Design review of a minibinder against a DUF3081 domain-containing protein

The target is a DUF3081 domain-containing protein from Gammaproteobacteria.

Target sequence: MKNEIDSKFVLSVFEKMRQHGEKQEEKYVLGGLEAFTDFDGYTLFIEDALVKLRFGFHNQYDFEYAKEEHFEQFMKKMSAIDQNY

Starting binder sequence: QPPPLSDPDAFFAVARVLLLIAPRLSDEQAERLDRLIREARRRARPNASAEDRARAILRLIQEVDPGAVREMAERTGRRDPNDPVYRFLRSVQ

Modelled complex:
Amino acid sequence: MKNEIDSKFVLSVFEKMRQHGEKQEEKYVLGGLEAFTDFDGYTLFIEDALVKLRFGFHNQYDFEYAKEEHFEQFMKKMSAIDQNY
Amino acid sequence: QPPPLSDPDAFFAVARVLLLIAPRLSDEQAERLDRLIREARRRARPNASAEDRARAILRLIQEVDPGAVREMAERTGRRDPNDPVYRFLRSVQ
């Protein structure tokens, strides 16, 4: 569930996106997701067209999405990257 | 022969170290680090390179969690010893 996402999972997906993804200016693209940071790396963003994950330093994260269906598809993309790369 | 360090790679190195240590910092340590980073952002020169900015933040992380950067360097080198982030993280120490 969204409340159980942890930094180890996010780190794994992020590392795989950087390692295997396509570099586009200031972001990496893989598996239908984009990953990027703010200007000094303090905040990490992972997004698709409908869902935005913001992972802040204080073990805080936020998801922005309109429908649970969008969130579920987003999490499937995250899991697919973690499993397939 | 190794690829050069890109600006996104420098920022990604910071994000990776923060993700690594996030579950083990106390609230007090996290608040202290946040304050230090905000001060560093406010004092940063507008023309500082991505590498210089990232190095400054990584050194602040080391003040709070001395092993963090070394641990991430080791993790990065195990995955790919030719990764320019590996060499960068080692250079911070």
């Amino acid at each position: 569930m969204k409340n159980e996402i942890d930094s180890k999972f996010v780190l794994s997906v992020f590392e795989k996106m950087r390692q295997h993804g396509e570099k586009q200016e200031e972001k990496y693209v893989l598996g239908g997701l984009e990953a990027f940071t703010d200007f000094d790396g303090y905040t990490l963003f992972i997004e698709d067209a409908l869902v935005k994950l913001r992972f802040g330093f204080h073990n805080q994260y936020d998801f922005e999405y309109a429908k649970e269906e969008h969130f579920e598809q987003f999490m499937k993309k995250m899991s697919a990257i973690d499993q397939n790369y | 022969q190794p690829p050069p360090l890109s600006d996104p790679d420098a920022f990604f190195a910071v994000a990776r170290v923060l993700l690594l240590i996030a579950p083990r910092l106390s609230d007090e340590q996290a608040e202290r680090l946040d304050r230090l980073i905000r001060e560093a952002r406010r004092r940063a020169r507008p023309n500082a390179s991505a590498e210089d900015r990232a190095r400054a933040i990584l050194r602040l992380i080391q003040e709070v969690d001395p092993g963090a950067v070394r641990e991430m360097a080791e993790r990065t080198g195990r995955r790919d010893p030719n990764d320019p982030v590996y060499r960068f993280l080692r250079s911070v120490q």

All structures and binding outcomes described here are computed predictions, not measurements.

Introducing F12H into helix 1 of the binder is predicted to lower binding to the target. The phenylalanine lies against target F14, R18, Y28, A35, F36 and T37, whereas the histidine reaches only F14, Y28 and T37. The smaller, more polar ring probably covers this partly aromatic patch less well in this setting. The starting design remains the parent sequence.

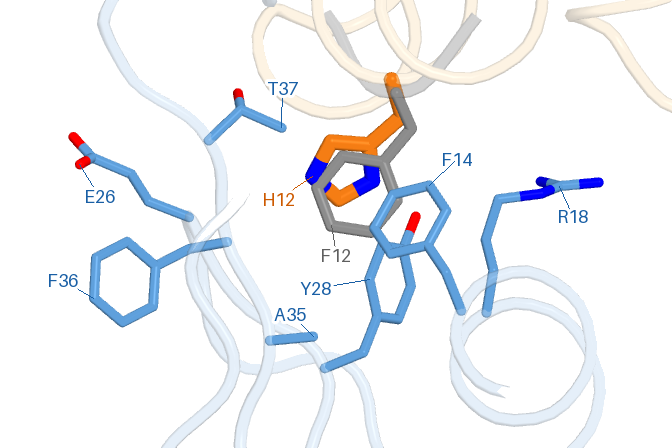
F12H beside target F14, R18, Y28 and T37, with the old side chain in gray, the new one in orange and target residues in blue. Dashes in these pictures mark polar contacts in a single prediction; the text follows the consensus of the predictions, so the two can differ.

Variant V14W shows a large predicted loss of affinity. The valine, in helix 1, rests on target G41, and with tryptophan the binder can no longer be placed reliably. Lying against a glycine brings a side chain close to the target backbone, so there may be no room for an indole.

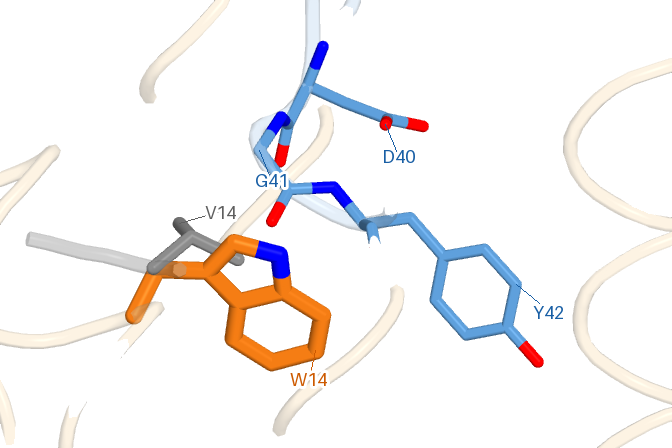
V14W beside target D40, G41 and Y42.

F12H+L19A, within helix 1, strongly disfavors predicted binding. In the parent sequence, L19 sits among target S7, V10, L11 and F55, and its backbone hydrogen-bonds to S7. The variant yields no dependable complex to inspect. It fares worse than F12H alone, which suggests that shortening the leucine removes useful hydrophobic packing.

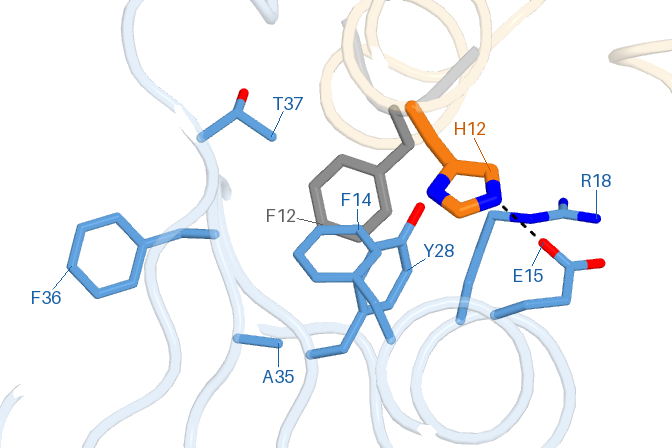
F12H, from F12H+L19A, near target F14, R18, Y28 and T37.

Grafting D9L onto the parent sequence greatly loosens its modelled grip on the target. D9, early in helix 1, forms a salt bridge with target R18 and a hydrogen bond with target Y28. Leucine can supply neither, a plausible cause, although the variant's binding geometry is too uncertain to confirm it.

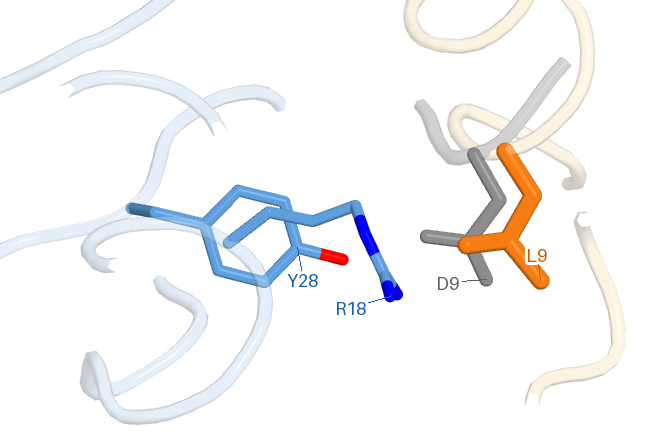
D9L beside target R18 and Y28.

Bearing the R16M replacement, the binder is predicted to bind the target much more strongly. The helix 1 arginine touches target L11, F14 and E15 and pairs with E15, but it also holds a positive charge near target R18. Methionine gives up the salt bridge, keeps L11 and F14, and lies against R18. The gain probably comes from removing repulsion while keeping a flexible nonpolar chain on the hydrophobic patch. This variant becomes the parent sequence.

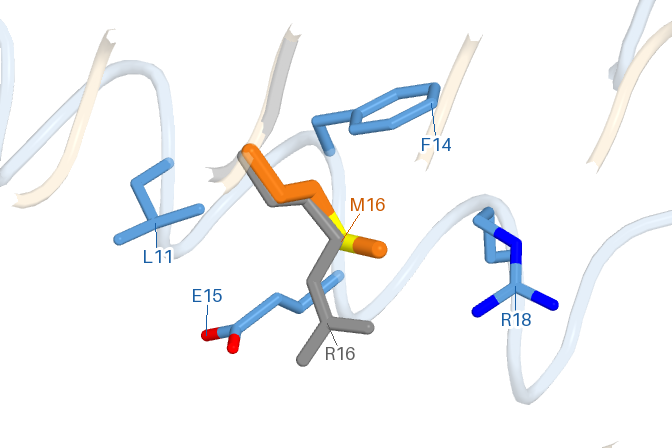
R16M among target L11, F14, E15 and R18.

Relative to the parent sequence, R79K hardly alters the predicted association. In helix 4, either residue forms a salt bridge with target E15. Lysine avoids the arginine's approach to target K16 and touches target Q19, with no evident net benefit, so R79 stays.

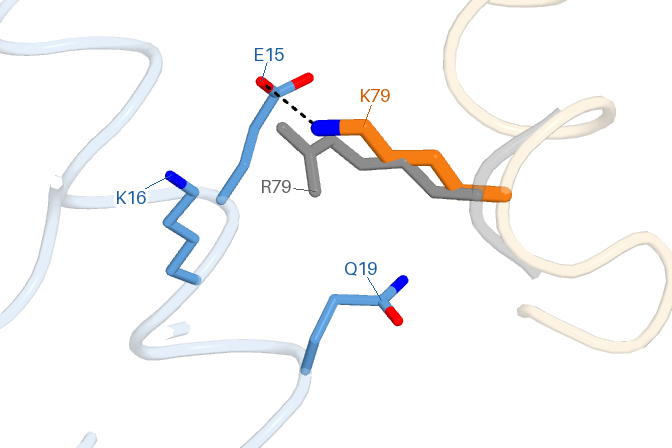
R79K near target E15, K16 and Q19.

Introducing M16W+A22R is expected to lower binding. Tryptophan retains the methionine's partners and adds target E15, while binder residue 22, late in helix 1, shifts from target H58 to F57. Elsewhere, binder S6 and D9 lose their polar links to target K23, and binder L18 leaves target Y42. The added bulk may displace the helix, but this trial cannot assign the cost to either replacement.

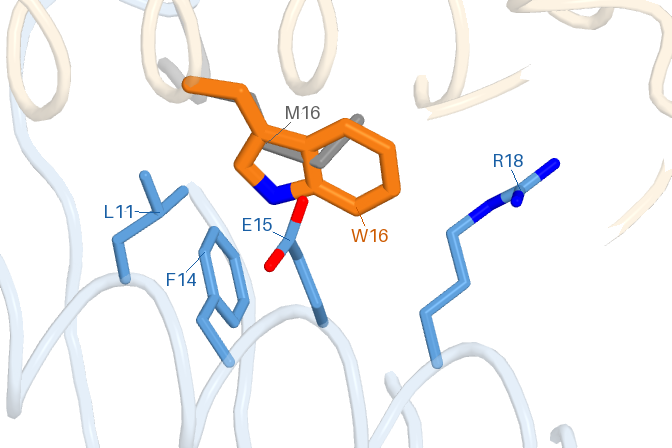
M16W among target L11, F14, E15 and R18.

Variant F12L+R53D gives a large drop in predicted affinity. Leucine keeps target F14, Y28 and T37 but loses R18 and F36. In helix 3, R53 donates a hydrogen bond to the backbone of target F39, whereas aspartate only grazes target Y42. Reduced coverage at position 12 and a new negative charge near the target loop carrying D38 and D40 could both contribute.

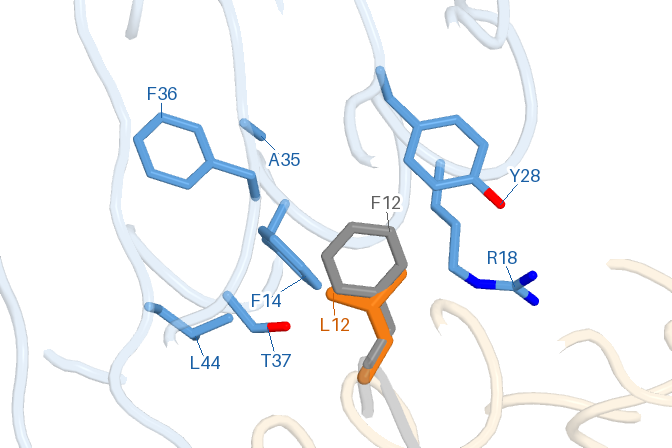
F12L near target F14, R18, Y28, F36 and T37.

M16D, within the binding region, strongly disfavors binding in the prediction. Aspartate gains a salt bridge with target R18 but abandons target L11 and F14, and binder D9 loses its bonds to target R18 and Y28. The new charge pair seems to compete with an existing one while leaving hydrophobic surface poorly covered.

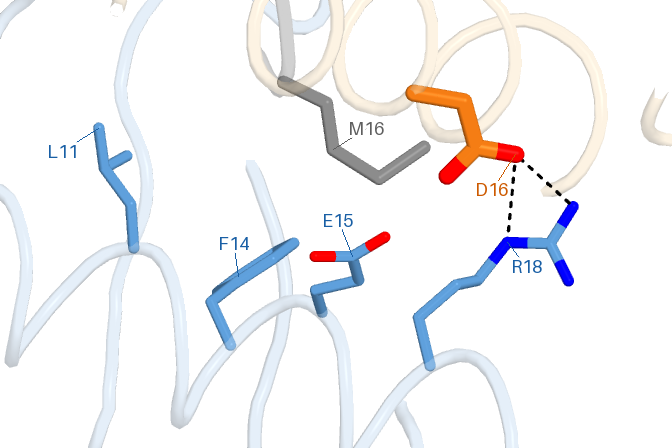
M16D among target L11, F14, E15 and R18.

Grafting L20Y onto the parent sequence leaves its computed grip about the same. Both side chains reach from helix 1 to target L11, so the larger ring appears to be tolerated without finding another partner. L20 is kept.

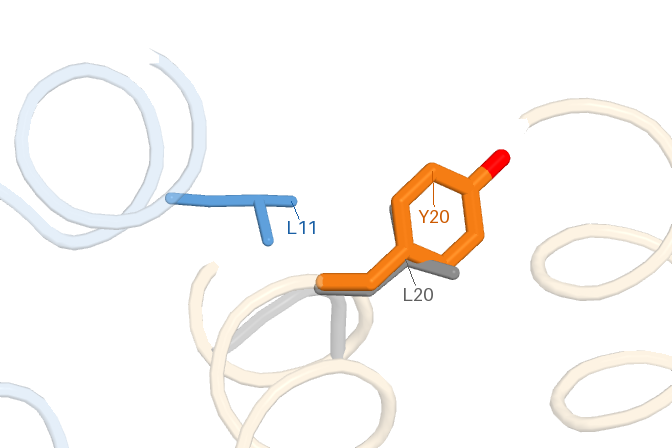
L20Y beside target L11.

Bearing F12H+A30G, the binder is predicted to bind more strongly. The histidine loses target F36 but keeps F14, R18, Y28 and T37, and it adds a hydrogen bond to R18. In helix 2, the alanine's contact with target F57 and H58 fades to a light touch with glycine. F12H alone was unfavorable while the binder still carried R16, so M16 may help the histidine engage target R18. No variant separates that possibility from an effect of A30G, and both replacements enter the parent sequence.

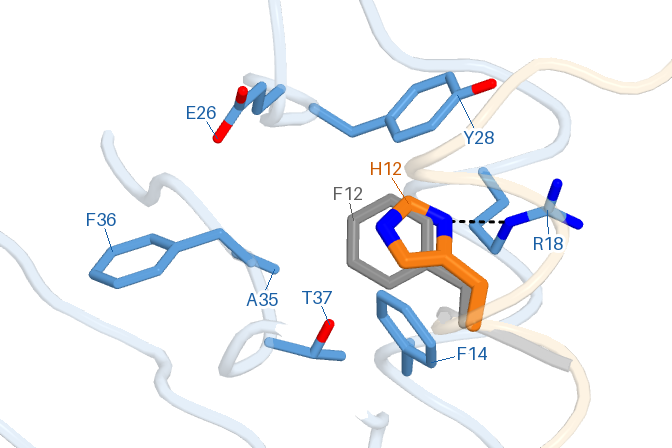
F12H, from F12H+A30G, near target F14, R18, Y28 and T37.

Relative to this parent sequence, L19V makes little difference to the modelled association. Valine loses target V10 and the backbone hydrogen bond to target S7, but still touches S7, L11 and F55 and picks up L44. A shorter branched hydrophobe apparently serves this patch about as well. L19 stays.

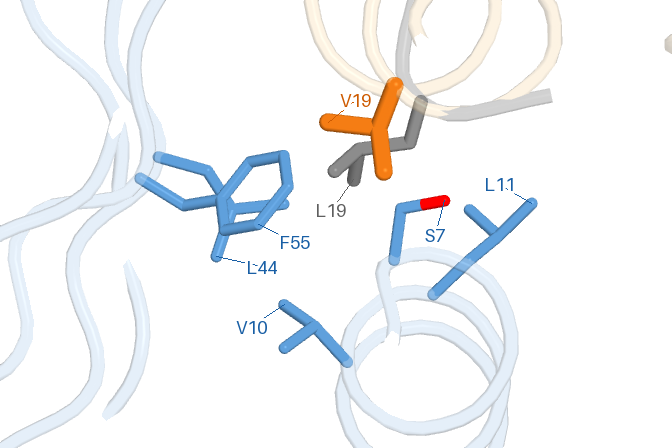
L19V among target S7, V10, L11, L44 and F55.

Introducing I21V is predicted to leave binding essentially intact. The helix 1 isoleucine has no consistent target contact in the parent sequence, and valine merely brushes target F57. That fits a peripheral position, and the replacement is not carried forward.

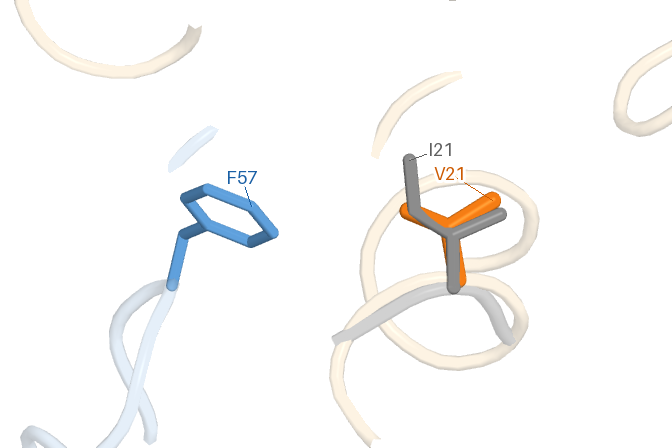
I21V near target F57.

Variant D83W brings a large predicted loss of affinity. The aspartate, in a binder loop, forms a salt bridge with target R18. Tryptophan still lies against that arginine, but binder M16 loses contact with it. An aromatic surface seems a poor substitute for a complementary charge here.

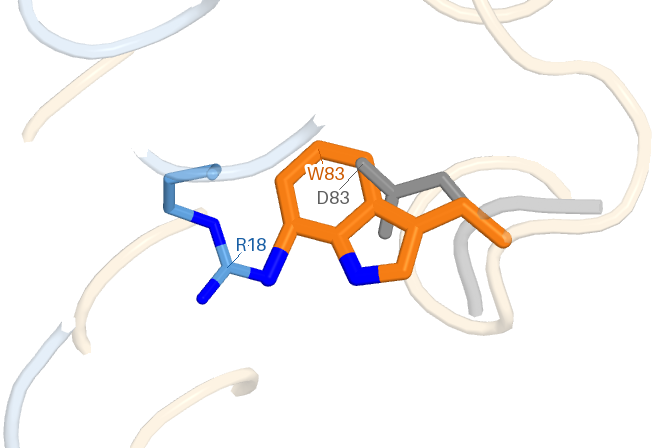
D83W beside target R18.

H12L, within the binding region, strongly disfavors computed binding. Leucine holds on to target F14, Y28 and T37 but neither touches nor hydrogen-bonds to R18, and binder M16 also parts from R18. This single replacement suggests that hydrophobicity is not enough at position 12, and that engaging the arginine matters.

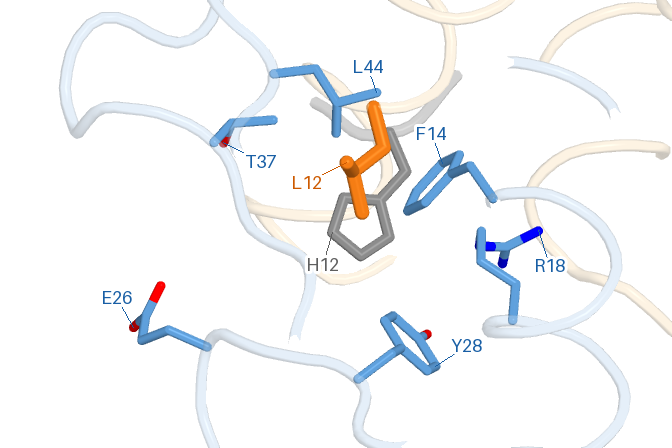
H12L near target F14, R18, Y28 and T37.

Grafting H12V+V14L onto the parent sequence loosens its predicted grip. Valine at position 12 touches target F14 and R18 but gives up Y28, T37 and the hydrogen bond, and binder D9 loses its salt bridge to R18. Leucine at position 14 remains on target G41. The lost contacts point toward position 12, although neither replacement is tested alone.

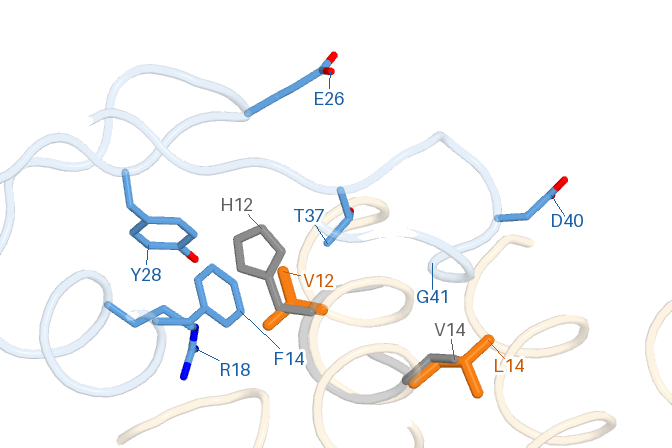
H12V+V14L near target F14, R18, Y28, T37 and G41.

Bearing F11P, the binder is expected to bind the target more strongly. Phenylalanine contacts target F39 and D40, and proline keeps only D40. Nearby, binder P8 gains target K23 and binder H12 gains a hydrogen bond to the backbone of target E26, while binder S6 and D9 release K23. Proline is often tolerated near the start of a helix and may adjust how helix 1 sits, since its own contacts do not explain the gain. F11P joins the parent sequence.

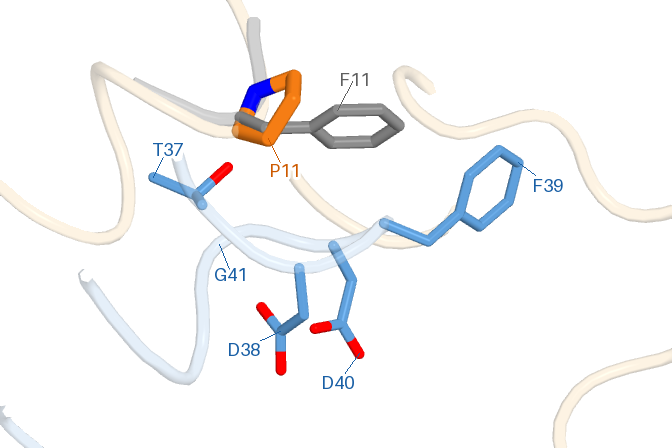
F11P beside target T37 through G41, including F39 and D40.

Relative to the parent sequence, H12L+L19E greatly weakens the predicted association. Leucine at position 12 keeps only target F14 and Y28, losing T37, R18 and the bond to E26. Glutamate at position 19 preserves the backbone hydrogen bond to target S7 and contact with F55, but leaves V10 and L11. A charge probably suits that nonpolar patch poorly, though H12L was already very costly alone and could account for the result.

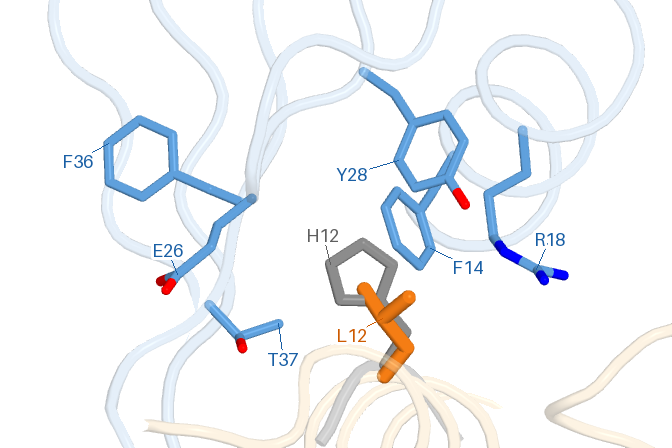
H12L, from H12L+L19E, near target F14, R18, E26, Y28 and T37.

The best design overall carries F11P+F12H+R16M+A30G. Its predicted binding is far better than that of the starting design, and its interface is modelled with confidence.

Final binder sequence: QPPPLSDPDAPHAVAMVLLLIAPRLSDEQGERLDRLIREARRRARPNASAEDRARAILRLIQEVDPGAVREMAERTGRRDPNDPVYRFLRSVQ

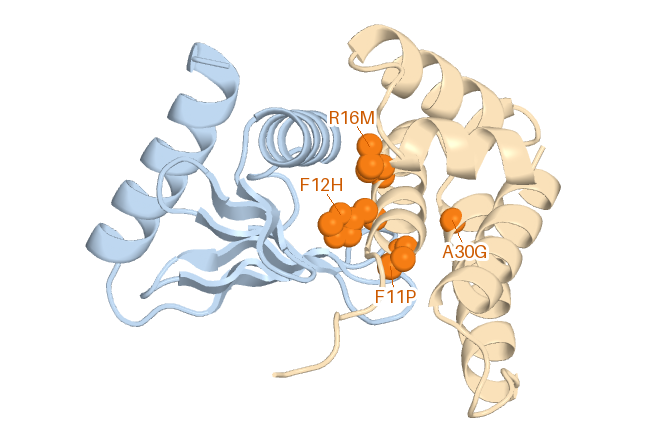
The whole final complex, with the target in pale blue, the binder in pale orange and the side chains that differ from the start as orange spheres.

The predictions favor a binder whose helix 1 carries the interface and whose side chains complement target R18. That means acidic residues at binder positions 9 and 83, and a flexible, uncharged hydrophobe such as methionine at 16 to cover target L11 and F14. Position 12 does best with a ring that reaches target R18 as well as F14, Y28 and T37, with histidine favored only in the company of M16 and G30. Position 19 suits leucine or valine against target L11 and F55, position 14 a compact residue against target G41, and position 11 proline over phenylalanine.

Around this core, the final model places binder L18, L25, L33 and I37 on the patch formed by target Y42 and F57, though none of these binder positions is varied. Binder R75 and R79 pair with target E15, and lysine does about as well at 79. The predictions argue against arginine or aspartate at 16, leucine at 12, tryptophan at 14, and hydrophobic replacements for the aspartates at 9 and 83. Alanine and glutamate at 19 also look unpromising, although both appear only in paired replacements.